The starting design is a nanobody (VHH) that sits against a largely helical surface of its target, a GCN5 family acetyltransferase from Actinomycetes. Nothing here was assayed: all structures and effects on binding are a model's predictions.

Target sequence: MERRTPPKVTVRPYRPEDWDAIARIHDIARLDELRCSVGLEAFLTLAETHEEEGLFDGDLWVAEADDGTGEGPQVAGFAAFADAELTWLYVDPARYRQGIGRILLGQVLSADDSARIECTVLAGNDHARALYESAGFTVVETKTGKLAGNERFAATGHVMEWHRP

Starting nanobody: QVQLVESGGGLVQAGGSLRLSCAASGIILSEDIMAWYRQDPGKQRALVARIVFEGVTSYDDSVKGRFTISRDNAKNTVHLQMNSLKPEDTAVYYCNALDLEEYENYWGQGTQVTVSS

A model of the two together, with the target as the first chain:
Amino acid sequence: MERRTPPKVTVRPYRPEDWDAIARIHDIARLDELRCSVGLEAFLTLAETHEEEGLFDGDLWVAEADDGTGEGPQVAGFAAFADAELTWLYVDPARYRQGIGRILLGQVLSADDSARIECTVLAGNDHARALYESAGFTVVETKTGKLAGNERFAATGHVMEWHRP
Amino acid sequence: QVQLVESGGGLVQAGGSLRLSCAASGIILSEDIMAWYRQDPGKQRALVARIVFEGVTSYDDSVKGRFTISRDNAKNTVHLQMNSLKPEDTAVYYCNALDLEEYENYWGQGTQVTVSS
Repeated sequence: MERRTPPKVTVRPYRPEDWDAIARIHDIARLDELRCSVGLEAFLTLAETHEEEGLFDGDLWVAEADDGTGEGPQVAGFAAFADAELTWLYVDPARYRQGIGRILLGQVLSADDSARIECTVLAGNDHARALYESAGFTVVETKTGKLAGNERFAATGHVMEWHRP
Repeated sequence: QVQLVESGGGLVQAGGSLRLSCAASGIILSEDIMAWYRQDPGKQRALVARIVFEGVTSYDDSVKGRFTISRDNAKNTVHLQMNSLKPEDTAVYYCNALDLEEYENYWGQGTQVTVSS
């Protein structure tokens, strides 16, 4: 068995120079998300959707991972939060299972003082649902409506809530 | 050096057809997300049609059923077949390639489509 040093992961506020990295992460991860849910026909880029869907309306956190290779920290994920709702959470698919999503959730939950925090996960996105459940979110409603960011498409989502102890 | 070159635009009467072509050099189009955008004077470019992996296509509602995006991997080209053209289809049309591996957007120079009533 090989022991490997896990990447060092830190979370910080978004900076404008992060745009290309978070757009790339979103666009790659969104394709995976849609393939298992609404379908690839519904794909739109972060550039096409971020303004209408309020990416910058509240807090926007960026996770950096440092693999120790001498290239320094690289953007590995992001999360957006506004009005007691986790509105965006994406991790670079090449970095799944490195705890990055959980670290981003931890930042969101600790930086806000709301008693209740909500998110919505597309039905079929079992990876994201499992991540939220591991952080203490529970499904409170499953509903069908219009896909956020591309309302020409129908989507089924699990509305989930987290409650501050 | 990546280059996208559009062709096939021009003047056509309403109800007519045009076929736009986008030829690429410096990249292999089959590995990218390809799209056609249009630009009206004073507005931002708007998505018209997209072709993603596995041949999946999508269209703006205003062109659905009239326009068809396709990819010819052997010729490294993307096409937009434009049928039943209307005066409101008049715009500059741009070919776009999104390379997710390097996260680069490439754009052609644009081709004018003018539909007369």

Residues are numbered sequentially along each chain, without an antibody numbering scheme. The binder's CDR2 loop supplies much of the interface. Its Arg50, Glu54 and Tyr59 make polar contacts with target Glu48, Arg35 and Arg152, respectively, while its Val52, Val56 and Ser58 line up along target Leu40 and Glu41.

In CDR1, binder Ile33 rests on target Leu31 and Phe43. In CDR3, binder Leu100 and Tyr103 lie along the target helix that includes Ala23 to Ile28. The framework also takes part, with Tyr37 hydrogen-bonded to target Glu48 and Asp61 paired with target Arg152.

## Step 1: CDR2 and CDR3 together

What happens when the binder takes Ser58→Asp/Tyr59→Leu/Tyr103→Ser? The modelled interface deteriorates sharply, and the starting design remains the running best.

Binder Ser58 touches target Glu41, Tyr59 bonds through its backbone to target Arg152, and Tyr103 covers target Ala23, Arg24 and Asp27. The variant cannot be placed reliably. Aspartate may repel Glu41, and serine gives up a broad ring, but the mutations cannot be judged separately.

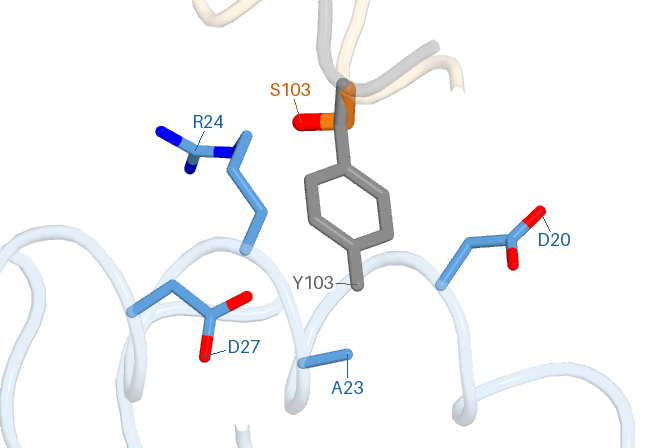
Tyr103→Ser is laid onto the earlier pose, with the old side chain gray, the new one orange, and target Asp20, Ala23, Arg24 and Asp27 blue. In every panel, a dashed line is a polar contact in that particular model; only those that persist from model to model count as bonds in the text.

## Step 2: Histidine at 50

How does Arg50→His fare in CDR2? The predicted effect is negative, so it is dropped.

The binder's arginine forms a salt bridge with target Glu48, leans on target Phe43 and hydrogen-bonds to that residue's backbone. With histidine, the nanobody settles differently and position 50 meets target Ile28 instead. A shorter, mostly neutral side chain probably cannot sustain the original network.

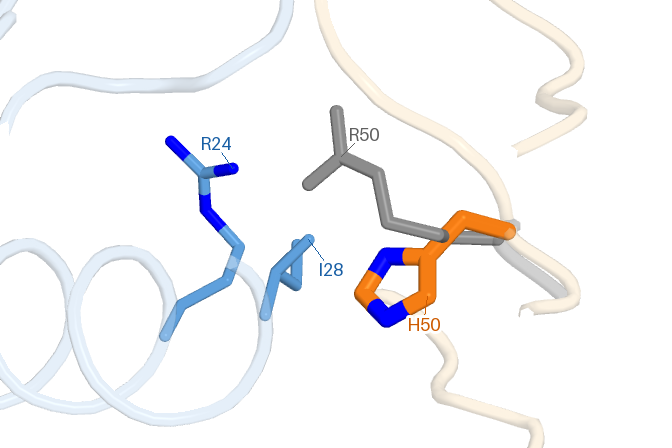
Arg50→His appears near target Arg24 and Ile28, with the old binder laid onto the new pose.

## Step 3: Arginine at 103

What does Tyr103→Arg do in CDR3? It is predicted to be severely damaging.

Binder Tyr103 hydrogen-bonds to target Asp27 while lying against the helix. Arginine could in principle pair with that aspartate, yet no dependable arrangement emerges. Opposite charge alone seems a poor substitute for the ring and its hydroxyl.

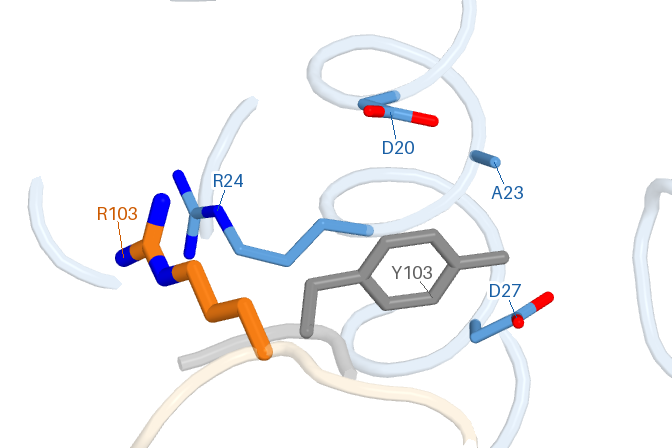
Tyr103→Arg is overlaid on the earlier pose beside target Asp20, Ala23, Arg24 and Asp27.

## Step 4: Asparagine at 50

Does a neutral amide, Arg50→Asn, suit the binder? The modelled interface deteriorates greatly.

Asparagine can donate hydrogen bonds, but it lacks the length and charge with which arginine engages target Phe43 and Glu48. That may be why the variant has no convincing placement.

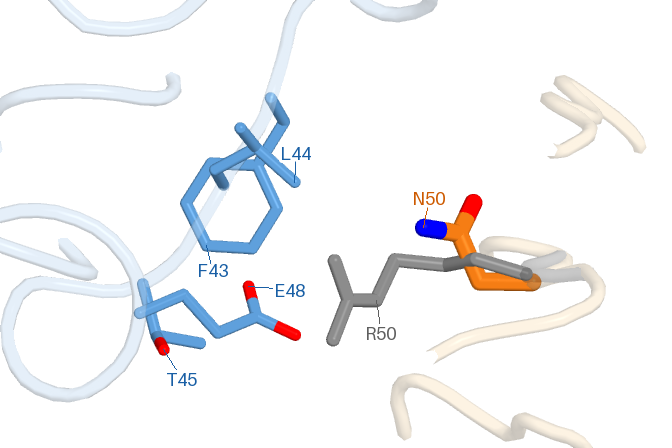
Arg50→Asn is set onto the earlier pose with target Phe43, Leu44, Thr45 and Glu48.

## Step 5: Threonine at 103

Is Tyr103→Thr, which keeps a hydroxyl, a useful exchange? It is predicted to be damaging.

The binding geometry becomes uncertain. Threonine holds its hydroxyl close to the binder's backbone, so it probably cannot both reach target Asp27 and cover target Ala23 and Arg24 as tyrosine does.

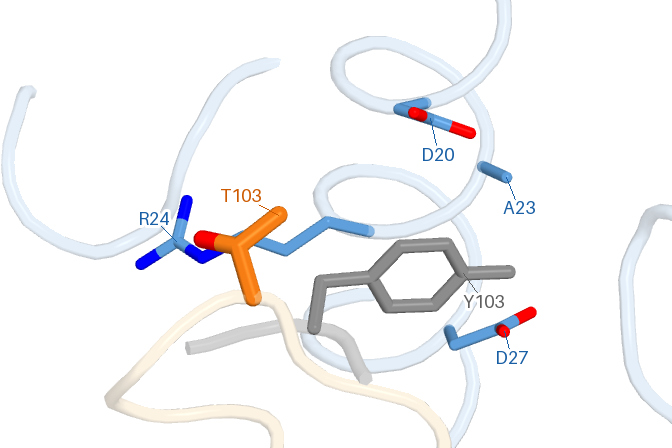
Tyr103→Thr is shown with target Asp20, Ala23, Arg24 and Asp27.

## Step 6: Leucine at 56

What comes of adding one carbon to CDR2 with Val56→Leu? The modelled interface deteriorates, and valine stays.

Valine touches target Leu40 and Glu41, whereas leucine keeps only Glu41. Binder Phe53 and Leu98 gain contact with target Leu40 and Phe43, respectively, but binder Ser58 leaves target Glu41 and Leu100 shifts from target Ile28 to Leu31. The longer side chain appears to disturb the fit by more than the new contacts repay.

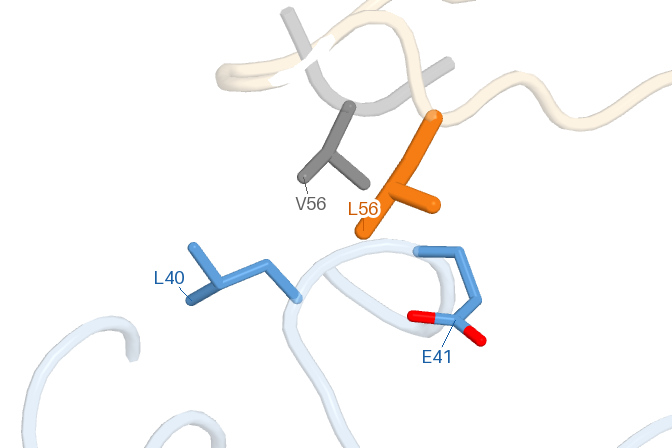
Val56→Leu is shown beside target Leu40 and Glu41.

## Step 7: Valine at 103

How does the binder respond to Tyr103→Val? The predicted effect is strongly negative.

Valine is hydrophobic, but it offers the target helix less surface, and its side chain cannot hydrogen-bond to target Asp27. Either loss could explain why the model finds no clear docking position.

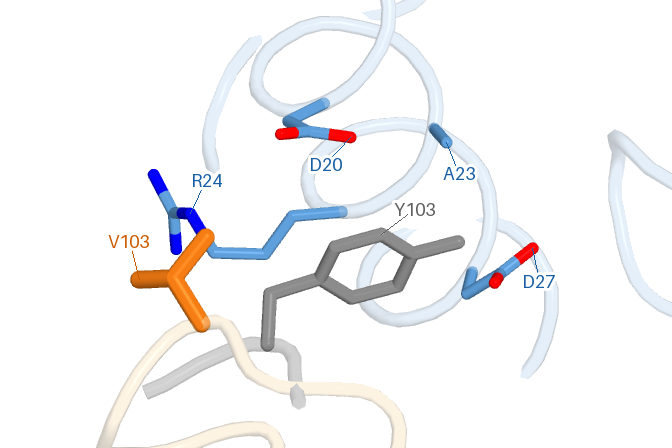
Tyr103→Val appears with target Asp20, Ala23, Arg24 and Asp27.

## Step 8: Tryptophan at 103

What about a larger aromatic, Tyr103→Trp? The modelled interface deteriorates badly.

The new contacts are too uncertain to describe. Tryptophan is bulkier than tyrosine and carries its hydrogen-bond donor elsewhere, suggesting that the patch around target Asp27 needs a particular geometry as well as a ring.

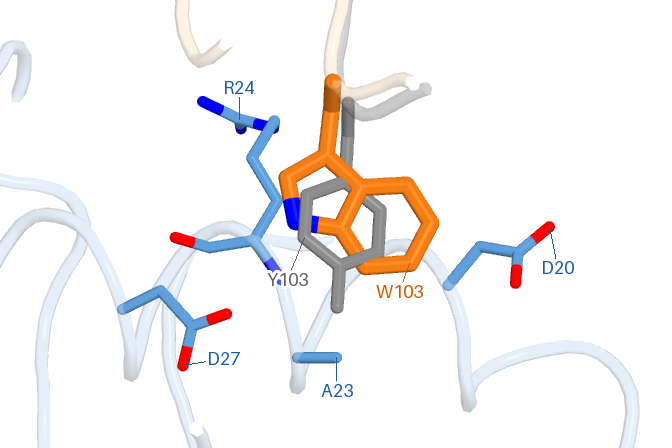
Tyr103→Trp is drawn against target Asp20, Ala23, Arg24 and Asp27.

## Step 9: Like for like

Where do the conservative mutations Arg50→Lys/Phe53→Leu/Leu100→Val lead? Together they are predicted to be highly damaging.

Beforehand, binder Arg50 engages target Phe43 and Glu48, Phe53 grazes target Leu31 and Leu40, and Leu100 rests on target Ile28. Afterwards, no placement is trustworthy. Each replacement keeps its chemical class but is smaller, so lost reach is plausible, though no single mutation can be blamed.

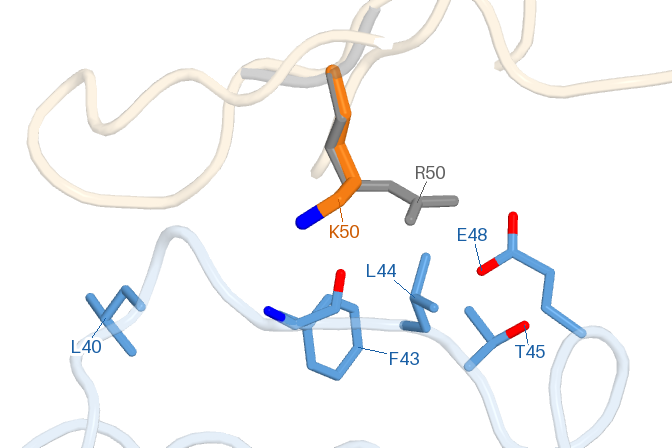
Arg50→Lys is laid onto the earlier pose near target Leu40, Phe43, Leu44, Thr45 and Glu48.

## Step 10: Alanine at 32

Does Asp32→Ala in the binder's CDR1 make a difference? The modelled interface improves, and this variant becomes the running best.

Neither residue makes a consistent contact with the target, so direct contacts do not explain the gain. Removing a charge next to binder Ile33 might settle the loop or ease the approach to an acidic surface, but that is conjecture.

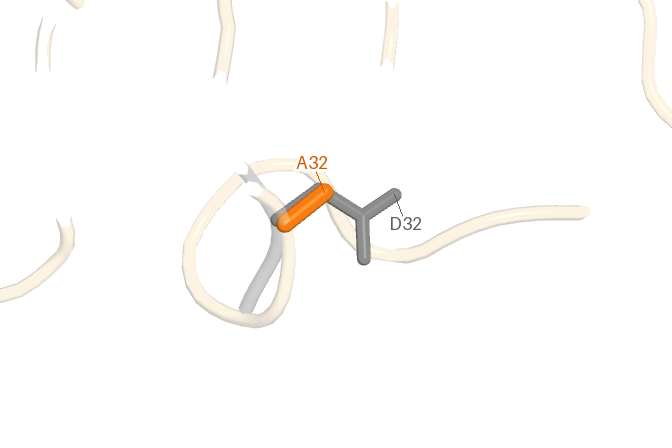
Asp32→Ala is shown with no target residue close enough to draw.

## Step 11: Aspartate at 54

With Ala32 carried forward, what does Glu54→Asp bring to CDR2? Its predicted effect is negative, and it is set aside.

Both acids form a salt bridge with target Arg35, and aspartate also touches target Leu40. The contacts therefore give no clear reason for the loss. A shorter acid may be harder to position within this version of the loop.

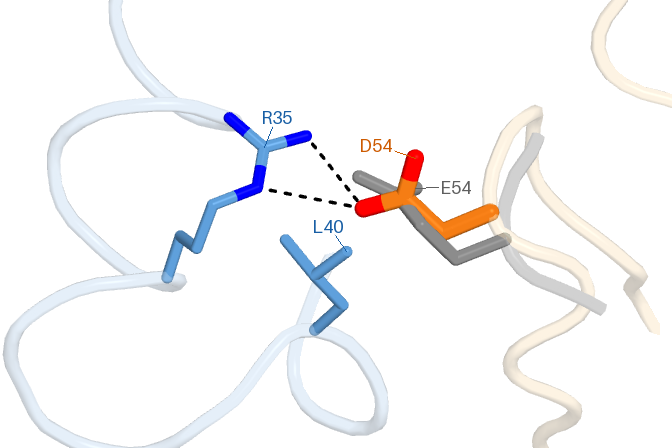
Glu54→Asp is shown with target Arg35 and Leu40.

## Step 12: Across CDR3

How does the binder's CDR3 take Leu98→Thr/Leu100→Phe/Tyr103→His? The modelled interface deteriorates steeply.

In the running best, Leu98 only skims target Asp27 and Thr45. Leu100 meets target Ile28 and bonds through its backbone to target Arg24, while Tyr103 spans target Asp20, Ala23 and Arg24 and bonds to Asp27. The variant has no reliable pose. Extra bulk at 100 or a smaller ring at 103 could spoil the fit, but their effects are not separated.

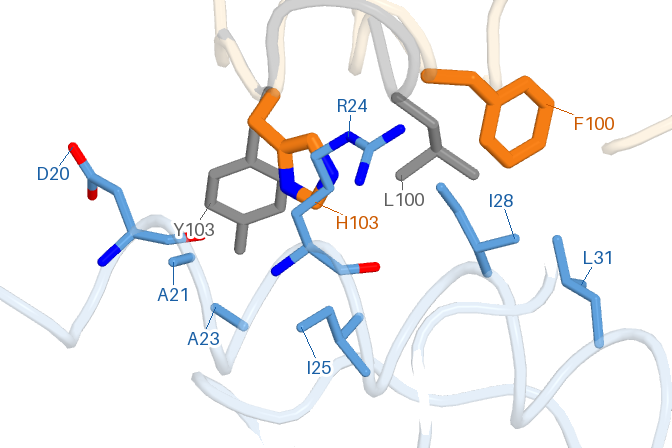
Tyr103→His/Leu100→Phe is overlaid on the earlier pose, with target residues including Asp20, Ala23, Arg24, Ile28 and Leu31.

## Step 13: Tyrosine at 100

What follows from Leu100→Tyr alone? The mutation is predicted to be very damaging.

Tyrosine still lies against target Ile28, but the binder's backbone hydrogen bond to target Arg24 disappears. The ring may push the loop out of position, which illustrates how a side chain can affect a bond it does not itself make.

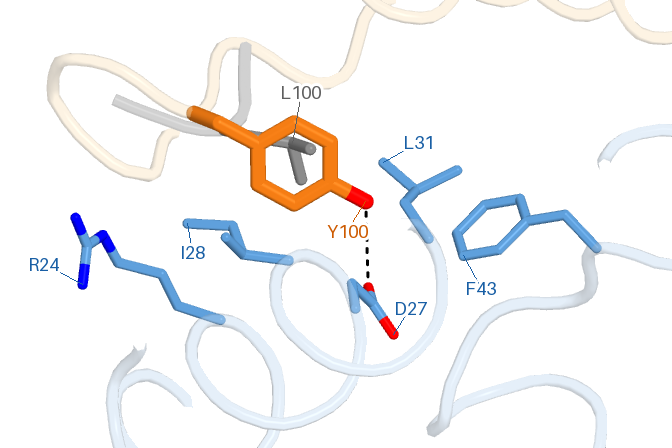
Leu100→Tyr appears among target Arg24, Asp27, Ile28, Leu31 and Phe43.

## Step 14: A mutation in each CDR

What is the result of Ile33→Val/Val52→Ala/Leu98→Arg? The predicted effect is negative by a wide margin.

Binder Ile33 and Val52 normally sit against target Phe43 and Leu40, respectively, and Leu98 is at the fringe of the interface. The variant's position is unresolved. Trimming the hydrophobic contacts may leave gaps, or the long, charged arginine may fit poorly.

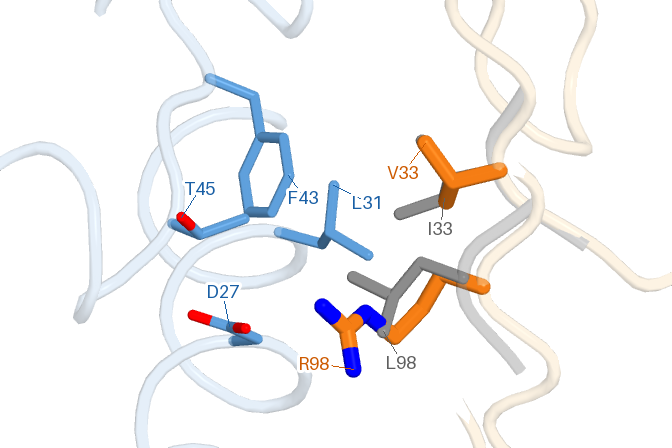
Leu98→Arg/Ile33→Val is placed on the earlier pose with target Asp27, Leu31, Phe43 and Thr45.

## Step 15: The tip of CDR2

What happens with the adjacent mutations Phe53→Pro/Glu54→Asp/Gly55→Asp? The set is predicted to be advantageous and joins Ala32 in the running best.

Binder Phe53 rests on target Leu31, which proline only brushes, but binder Val52 now picks up that contact. Asp54 keeps the salt bridge to target Arg35 and adds contact with target Leu40. Binder position 55 has no lasting partner either way.

Asp54 alone is unfavorable in step 11, so its neighbors evidently matter. Adding proline and removing glycine both restrict the backbone and may reshape the turn, although neither can take individual credit.

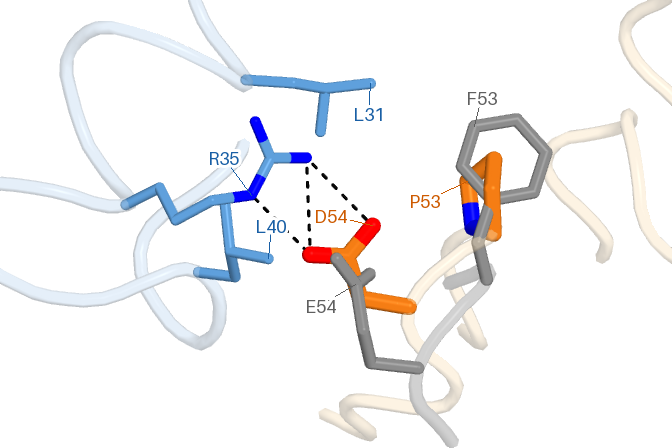
Glu54→Asp/Phe53→Pro is shown with target Leu31, Arg35 and Leu40.

## Step 16: Rearranging charges

How does Glu31→Asp/Glu104→Lys/Asn105→Glu affect the binder? It is predicted to be tolerated, with essentially no change, and the running best stands.

None of these CDR1 and CDR3 positions engages the target steadily, before or after, which probably explains the tolerance. Binder Leu100 does lose its backbone bond to target Arg24, so that loss alone is unlikely to account for step 13.

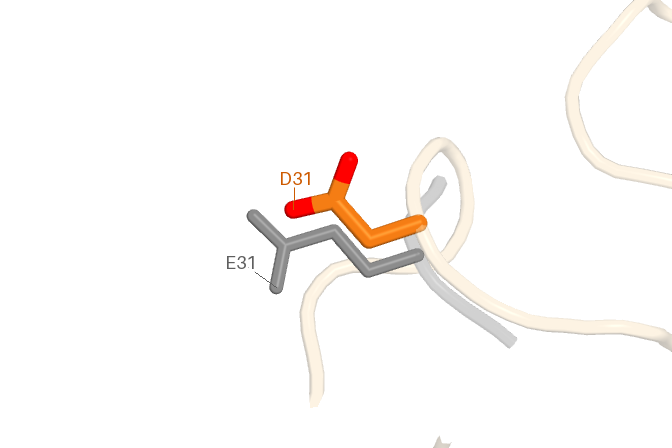
Glu31→Asp is shown without any target residue near enough to include.

## Step 17: Along CDR2

What does Pro53→Leu/Asp54→Phe/Tyr59→Asn do? The modelled interface deteriorates heavily, and the set is discarded.

Binder Phe54 leans on target Arg35 but loses aspartate's salt bridge and its contact with target Leu40. Binder Leu53 remains peripheral, and Asn59 preserves the backbone bond to target Arg152. Target Leu31 trades binder Val52 for Ile33 and Leu100, while target Glu41 and Arg24 lose their links to binder Ser58 and Leu100. The missing charge pair is a likely contributor among these shifts.

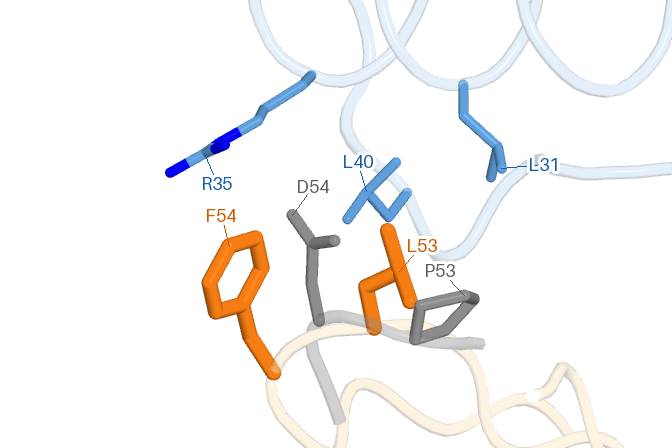
Asp54→Phe/Pro53→Leu appears beside target Leu31, Arg35 and Leu40.

## Step 18: Lysine and aliphatic side chains

How does the binder fare with Arg50→Lys/Leu100→Ile/Tyr103→Leu? The predicted effect is sharply negative, leaving the running best unchanged.

Lys50 retains the bonds to target Glu48 and the Phe43 backbone, but the nanobody adopts another pose. Ile100 leaves target Arg24 and Ile28 for Arg35 and Leu40, and Leu103 moves from tyrosine's patch to target Leu31, Asp32 and Pro93. Preserving the polar contacts at 50 is apparently not enough to keep CDR3 in place.

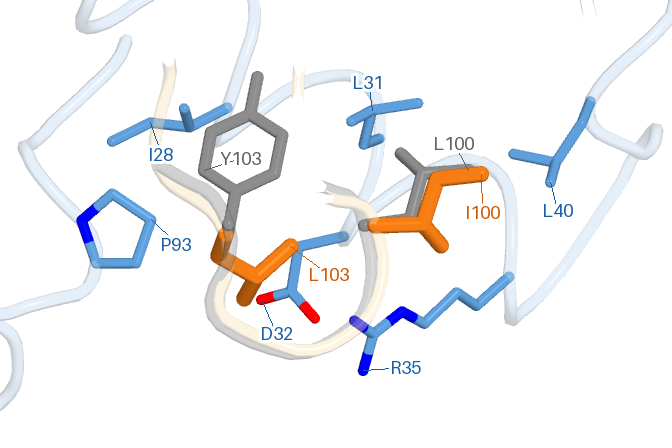
Tyr103→Leu/Leu100→Ile is shown with target Ile28, Leu31, Asp32, Arg35, Leu40 and Pro93, the old binder laid onto the new pose.

## What the target favors

The best design comes from step 15 and carries Asp32→Ala/Phe53→Pro/Glu54→Asp/Gly55→Asp. Its modelled interface is greatly improved over the start, though confidence in that interface is only moderate.

Final nanobody: QVQLVESGGGLVQAGGSLRLSCAASGIILSEAIMAWYRQDPGKQRALVARIVPDDVTSYDDSVKGRFTISRDNAKNTVHLQMNSLKPEDTAVYYCNALDLEEYENYWGQGTQVTVSS

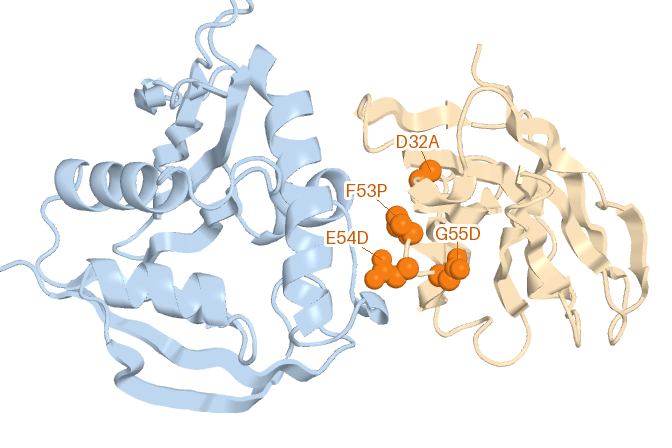
The whole final complex shows the target in pale blue and the binder in pale orange, with side chains that differ from the start as orange spheres.

The predictions favor tyrosine at binder position 103, its ring against the target helix and its hydroxyl available to Asp27, and arginine at 50, reaching target Glu48 and the Phe43 backbone. Every replacement tried at either position, alone or in combination, is predicted to be damaging.

Around these anchors, the model prefers medium-sized hydrophobic side chains: binder Ile33 on target Phe43, Val52 and Val56 around target Leu40, and Leu100 on target Ile28. It also favors an acid at 54 facing target Arg35, with aspartate doing well between binder Pro53 and Asp55. Binder Tyr37, Asp61 and the backbone at 59 supply further polar contacts, though their individual importance is untested.

The changes to avoid, by these predictions, are substituting the anchors, enlarging 56, putting an aromatic ring at 100 and, less certainly, removing the charge at 54. The predicted gains lie beside the main contacts, with alanine at binder position 32 and a remodelled CDR2 turn.